# Edit by Edit: A Nanobody Against an Aureimonas HTH marR-type Domain-Containing Protein

Target, HTH marR-type domain-containing protein: MPHLSKLTPIHIRALVRLDDGHGHMDSVGQEAERLSDAVLVACYELSRMGLVEASSGWRGTVWFRLTARGRTIREVGRT

Starting nanobody, numbered sequentially along its chain: DVQLQASGGGSVQAGGSLRLSCVASQNGVFSGIVGWYRQVPGSQRERVALIYGEIIFYAGSVEGRFTISRDNAKNSIYLQMNNLKPEDSAVYYCRATLGGSYWGQGTQVTVSS

Nothing here has been measured in a laboratory: the structures are modelled, and each effect is called from how a structure prediction model scores the interface.

## Arg95 to Tyr

Arg95 lies in the binder's CDR3, where its positive charge forms a salt bridge with the target's Asp37. The edit puts a neutral aromatic ring there.

Does the Arg95 to Tyr variant hold on to the target more tightly?

Result: Seemingly not; its predicted grip loosens greatly, and the starting design stays the incumbent. The model settles on no pose it trusts, so there are no new contacts to read. A likely reason is that Tyr cannot supply the charge that pairs with Asp37.

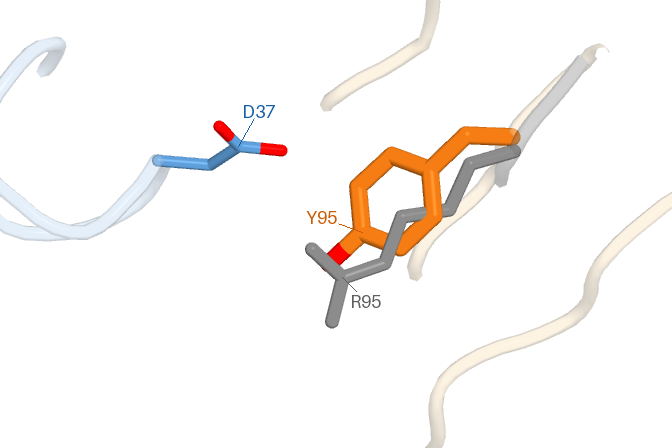
Close-up of Arg95 to Tyr, laid onto the earlier design's pose, with the old side chain in gray, the new one in orange and the target's Asp37 in blue. Each close-up shows one of several predicted models, with close polar atoms joined by dashes; the text follows the consensus of the predictions, so the two can differ.

## Ile33 to Phe

Ile33, in the binder's CDR1, packs against the target's Asp37 and Val41. The edit swaps a compact branched side chain for a larger aromatic one.

Hypothetically, would Ile33 to Phe make this binder worse at binding the target, or better?

Result: Much worse, by prediction. The incumbent stays. The candidate has no reliable modelled pose, so its contacts are unknown; the ring may simply be too big for the space Ile33 fills.

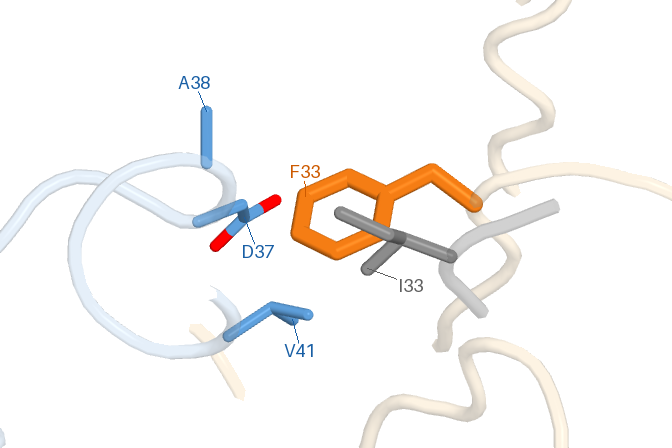
Close-up of Ile33 to Phe, with the target's Asp37, Ala38 and Val41.

## Leu50 to His, Ile55 to Phe and Arg95 to Leu

Three edits arrive together. In CDR2, Leu50 packs on the target's Asp37 and Ile55 on its Tyr44; in CDR3, Arg95 forms the salt bridge with Asp37.

Can this trio be regarded as beneficial for engagement of the target?

Result: No, it is predicted to be strongly detrimental, and the incumbent stays. Again no dependable pose emerges. Losing the positive charge opposite Asp37 probably contributes, but the trial cannot divide the blame among the three edits.

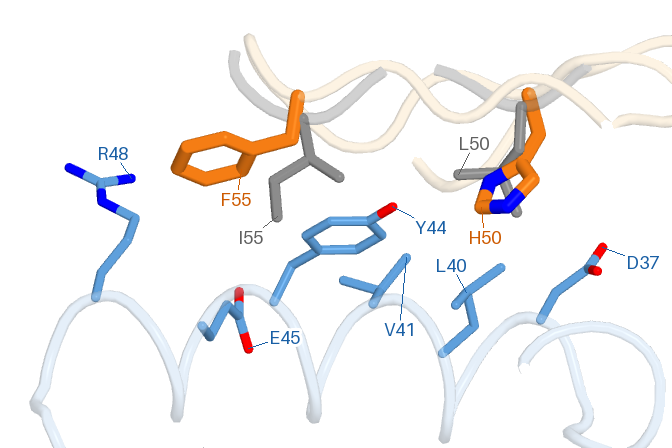
Close-up of Ile55 to Phe and Leu50 to His, laid onto the earlier design's pose, with the target's Asp37, Leu40, Val41, Tyr44, Glu45 and Arg48.

## Leu50 to Tyr

Leu50 sits in CDR2 and packs on the target's Asp37. This candidate changes it alone, to a bulkier aromatic residue with a polar hydroxyl.

Rank Leu50 to Tyr against the incumbent: which binds the target more strongly?

Result: The incumbent, by a wide predicted margin, so it stays. The model offers no trustworthy placement for Tyr50. Its extra size is a plausible cause.

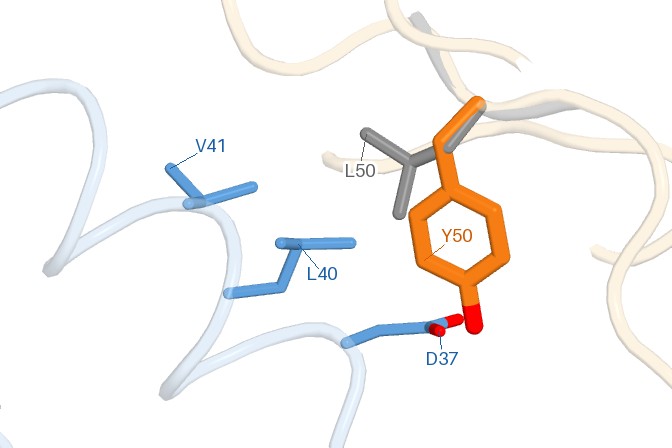
Close-up of Leu50 to Tyr, laid onto the earlier design's pose, with the target's Asp37, Leu40 and Val41.

## Ile56 to His

Ile56, also in CDR2, sits at the margin of the interface and makes only slight contact with the target's Tyr44. The edit exchanges a greasy side chain for a polar ring.

Would the Ile56 to His variant hurt the binder's grip on the target?

Result: Yes, it is predicted to weaken binding, though less severely than the edits so far. The incumbent stays. His56 makes the same slight contact with Tyr44, so the contacts do not explain the drop.

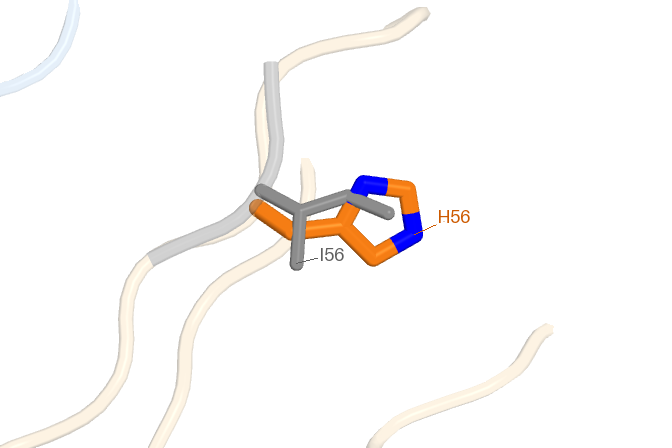
Close-up of Ile56 to His, where no target residue is near enough to be drawn.

## Ile33 to Leu

Back in CDR1, Ile33 packs on the target's Asp37 and Val41. Leu has the same number of atoms and is just as greasy, but branches at a different point.

Does the Ile33 to Leu variant hold on to the target more tightly?

Result: Seemingly not; its predicted grip loosens greatly, and the incumbent stays. Leu33 only grazes Asp37 and Val41. The binder's Tyr37 gains packing on Asp37, while its Phe57 loses the target's Val62. Since size and greasiness match, the shape of the side chain is the likely issue.

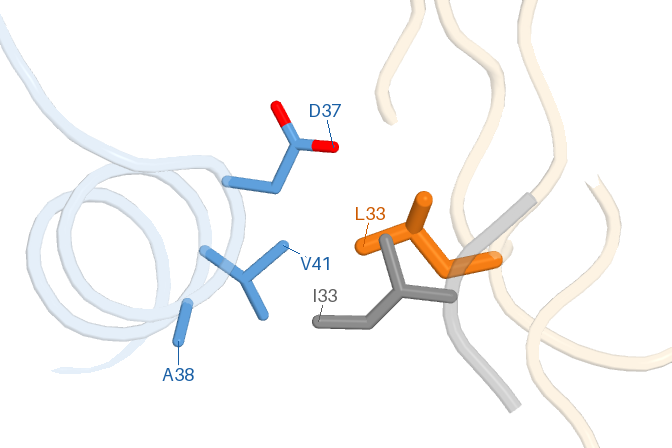
Close-up of Ile33 to Leu, with the target's Asp37, Ala38 and Val41.

## Val29 to Ile, Gly53 to Lys and Glu54 to Asp

Val29 in CDR1 and Gly53 in CDR2 have no steady contact with the target. Glu54, in CDR2, comes only marginally near the target's Arg48. All three change at once, with Glu to Asp keeping the negative charge on a shorter side chain.

Hypothetically, would these edits make this binder worse at binding the target, or better?

Result: Better, by prediction. All three edits are carried forward in a new incumbent. Asp54 now forms a salt bridge with Arg48, while Ile29 and Lys53 still touch nothing steadily. The new charge pairing is the likeliest contributor, though the edits were not tested separately.

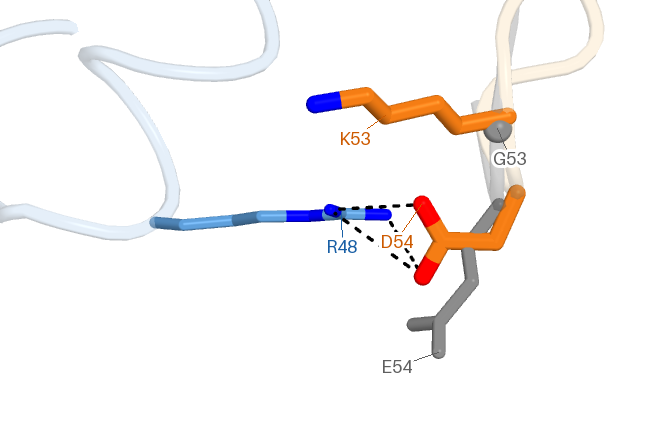
Close-up of Glu54 to Asp and Gly53 to Lys, with the target's Arg48.

## Ile55 to Trp

In the new incumbent, CDR2's Ile55 packs on the target's Tyr44 and Glu45. The edit brings in the largest natural side chain.

Can Ile55 to Trp be regarded as beneficial for engagement of the target?

Result: No, it is predicted to be detrimental, and the incumbent stays. Trp55 packs on the target's Leu40 and Tyr44, and the binder's Tyr52 picks up contacts with Tyr44 and Glu45. But Asp54 loses its salt bridge with Arg48, and Phe57 loses Tyr44. The bulky ring may displace its neighbors.

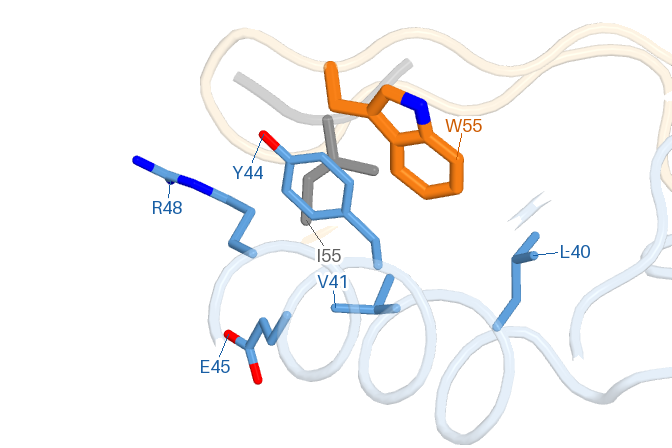
Close-up of Ile55 to Trp, with the target's Leu40, Val41, Tyr44, Glu45 and Arg48.

## Ile55 to Leu

The same Ile55, packed on the target's Tyr44 and Glu45, now becomes Leu, a change of shape rather than size.

Rank Ile55 to Leu against the incumbent: which binds the target more strongly?

Result: The incumbent is predicted to bind more strongly, and it stays. Leu55 keeps Tyr44 but not Glu45. The binder's Tyr52 and Asp54 gain hydrogen bonds, to Glu45 and Tyr44 respectively, yet packing is lost between Ile33 and Asp37, Arg47 and Leu40, and Phe57 and Tyr44. The new polar contacts probably do not repay that lost packing.

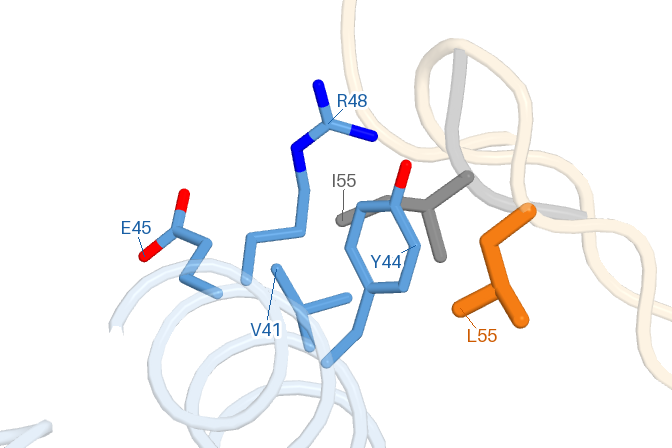
Close-up of Ile55 to Leu, with the target's Val41, Tyr44, Glu45 and Arg48.

## Leu50 to Phe

Leu50 in CDR2 packs on the target's Asp37. Phe is also greasy, but larger and flat.

Would the Leu50 to Phe variant hurt the binder's grip on the target?

Result: Yes, it is predicted to weaken binding severely. The incumbent stays. Phe50 itself touches more, packing on Asp37, Leu40 and Val41, but the binder's Arg47 loses its packing on Leu40 and Phe57 loses Val62. The larger ring seems to gain its contacts at its neighbors' expense.

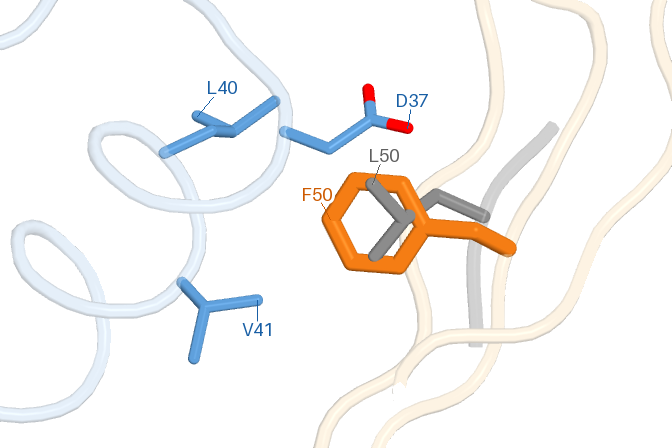
Close-up of Leu50 to Phe, with the target's Asp37, Leu40 and Val41.

## Phe57 to Leu

Phe57, in CDR2, packs on four target residues: Ala32, Leu40, Tyr44 and Val62. Leu stays greasy but gives up the ring.

Does the Phe57 to Leu variant hold on to the target more tightly?

Result: Seemingly not; its predicted grip loosens greatly, and the incumbent stays. Leu57 keeps Leu40 and Tyr44 but loses Ala32 and Val62. Without a ring, it probably covers too little of this surface.

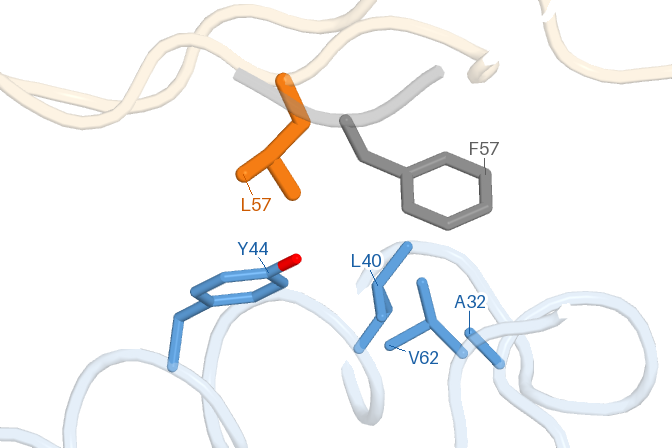
Close-up of Phe57 to Leu, with the target's Ala32, Leu40, Tyr44 and Val62.

## Ile33 to Asp, Leu50 to Lys and Tyr52 to His

Three contact positions change together. Ile33 packs on the target's Asp37, Ala38 and Val41, Leu50 on Asp37, and CDR2's Tyr52 on Val41.

Hypothetically, would this trio make the binder worse at binding the target, or better?

Result: Much worse, by prediction, so the incumbent stays. No confident placement comes out of the model. Putting charges where greasy side chains had packed is a likely problem, but the edits cannot be judged one by one.

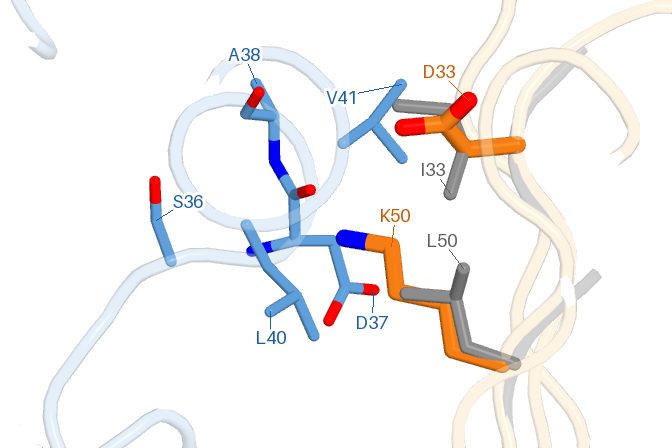
Close-up of Leu50 to Lys and Ile33 to Asp, laid onto the earlier design's pose, with the target's Ser36, Asp37, Ala38, Leu40 and Val41.

## Tyr52 to Arg

Tyr52 in CDR2 packs on the target's Val41. Arg replaces the ring with a long, positively charged chain.

Can Tyr52 to Arg be regarded as beneficial for engagement of the target?

Result: No, it is predicted to be inconsequential, and the incumbent stays. Arg52 packs on Val41 just as Tyr52 does, presumably through the greasy part of its chain.

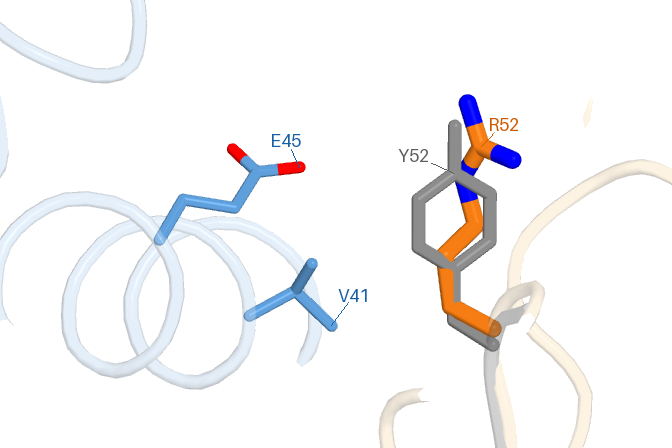
Close-up of Tyr52 to Arg, with the target's Val41 and Glu45.

## Asp54 to Gly

Asp54, in CDR2, holds the salt bridge with the target's Arg48. Gly has no side chain at all.

Rank Asp54 to Gly against the incumbent: which binds the target more strongly?

Result: The incumbent is predicted to be stronger, and it stays. Gly54 has no steady contact with the target. Losing the negative charge that faces Arg48 is the natural explanation.

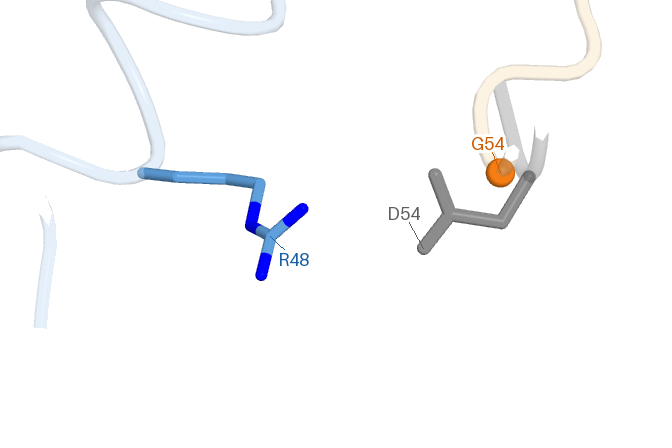
Close-up of Asp54 to Gly, with the target's Arg48.

## Tyr52 to Leu

Tyr52 packs on the target's Val41. Leu is shorter and purely greasy.

Would the Tyr52 to Leu variant hurt the binder's grip on the target?

Result: Yes, severely, according to the prediction. The incumbent stays. No reliable pose is found. Tyr and Arg both reach further than Leu and end in a polar group, which may be what this position needs.

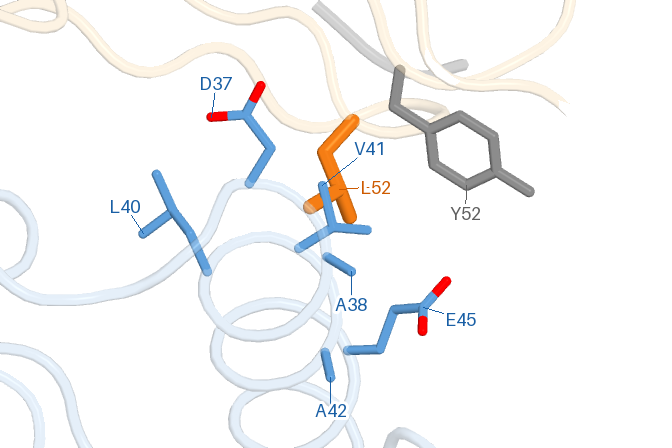
Close-up of Tyr52 to Leu, laid onto the earlier design's pose, with the target's Asp37, Ala38, Leu40, Val41, Ala42 and Glu45.

## Leu50 to Arg

Leu50 packs on the target's Asp37. Arg brings a positive charge close to that acidic residue, along with a much longer chain.

Does the Leu50 to Arg variant hold on to the target more tightly?

Result: Seemingly not; its predicted grip loosens greatly, and the incumbent stays. The model gives no dependable pose. Opposite charges alone are evidently not enough here, perhaps because the long chain does not fit where Leu50 packs.

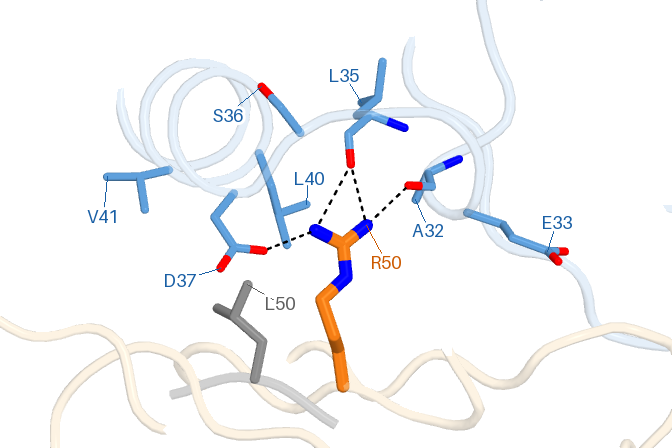
Close-up of Leu50 to Arg, with the target's Ala32, Glu33, Leu35, Ser36, Asp37, Leu40 and Val41.

## Phe57 to His

Phe57 packs on the target's Ala32, Leu40, Tyr44 and Val62. His is a smaller ring that can also form hydrogen bonds.

Hypothetically, would Phe57 to His make this binder worse at binding the target, or better?

Result: Better, by prediction, and His57 is carried into a new incumbent. It keeps its packing on Leu40, Tyr44 and Val62, loses Ala32, and gains hydrogen bonds to Glu33 and Tyr44. Nearby, the binder's Arg47 adds a salt bridge with Glu33, and Leu50 now packs on Val41. A ring that also offers polar contacts seems to suit this mixed surface.

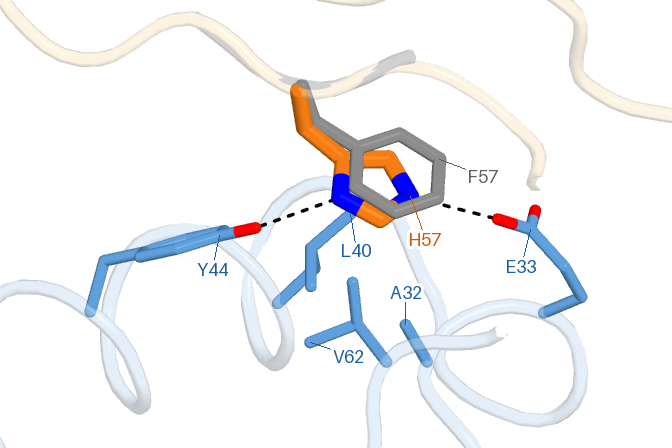
Close-up of Phe57 to His, with the target's Ala32, Glu33, Leu40, Tyr44 and Val62.

## Leu50 to Ile, Ile55 to Ser and Ile56 to Thr

Three CDR2 edits come together. Leu50 packs on the target's Asp37 and Val41, Ile55 on Tyr44 and Glu45, and Ile56 makes slight contact with Tyr44.

Can this trio be regarded as beneficial for engagement of the target?

Result: No, it is predicted to be strongly detrimental, and the incumbent stays. Ile50 trades Val41 for Leu40, Ser55 swaps its packing for a hydrogen bond to Arg48, and Thr56 still makes only slight contact. Lost greasy packing at position 55 may matter, but no single edit can be blamed.

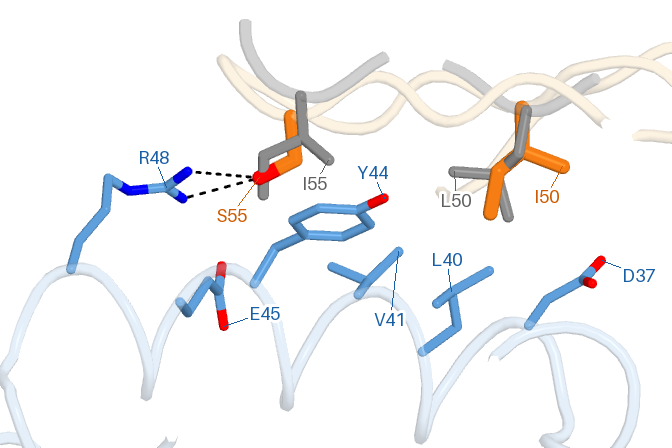
Close-up of Leu50 to Ile and Ile55 to Ser, with the target's Asp37, Leu40, Val41, Tyr44, Glu45 and Arg48.

## Ile33 to Arg

Ile33 in CDR1 packs on the target's Asp37, Ala38 and Val41. Arg is longer and positively charged.

Rank Ile33 to Arg against the incumbent: which binds the target more strongly?

Result: The incumbent, by a wide predicted margin, and it stays. The model reaches no pose worth trusting. A long charged chain probably cannot replace compact greasy packing, even with Asp37 nearby.

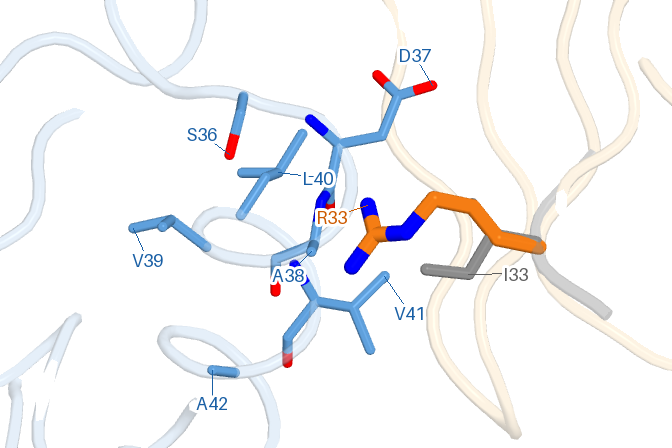
Close-up of Ile33 to Arg, laid onto the earlier design's pose, with the target's Ser36, Asp37, Ala38, Val39, Leu40, Val41 and Ala42.

## The final design

The best candidate carries Val29 to Ile, Gly53 to Lys, Glu54 to Asp and Phe57 to His. It is predicted to bind far more strongly than the starting design, through an interface modelled with confidence.

Final nanobody: DVQLQASGGGSVQAGGSLRLSCVASQNGIFSGIVGWYRQVPGSQRERVALIYKDIIHYAGSVEGRFTISRDNAKNSIYLQMNNLKPEDSAVYYCRATLGGSYWGQGTQVTVSS

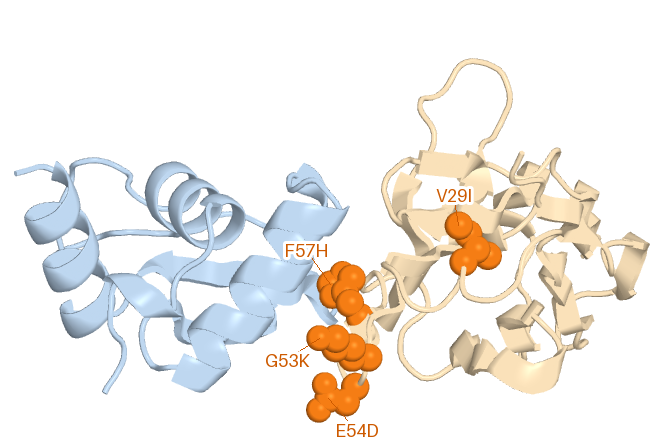
The whole final complex, with the target in pale blue, the binder in pale orange and the side chains that differ from the start as orange spheres.

## What this target wants from a binder

The predictions favor a compact greasy core ringed by well-placed charges. At the core, binder positions 33 and 50 face the target's Asp37 and Val41. Position 33 favors Ile: Phe, Leu and Arg each cost a great deal. Position 50 favors Leu: Tyr, Phe and Arg all fare far worse alone, while His, Lys and Ile failed only in company. Position 55, beside Tyr44 and Glu45, also favors Ile over Trp or Leu.

Around that core, charge matters. Arg95 pairs with the target's Asp37, and Tyr does not replace it. Asp54 pairs with Arg48 and is favored over Gly; whether it alone accounts for the gain over Glu is untested. Arg47, never edited, bridges to Glu33 and Asp37 in the final model and looks worth keeping.

Position 57 favors a ring, and best of all one with polar ability: His over Phe, and Phe over Leu. Position 52 accepts Tyr or Arg, but not Leu. Position 56 prefers Ile to His, for reasons the contacts leave open.

What to avoid, on these predictions, is bulk or charge forced into positions 33 and 50, and any trade of packing for a few new contacts. Several weaker candidates gained contacts at one spot while losing them next door, so the whole interface is a better guide than the edited residue alone.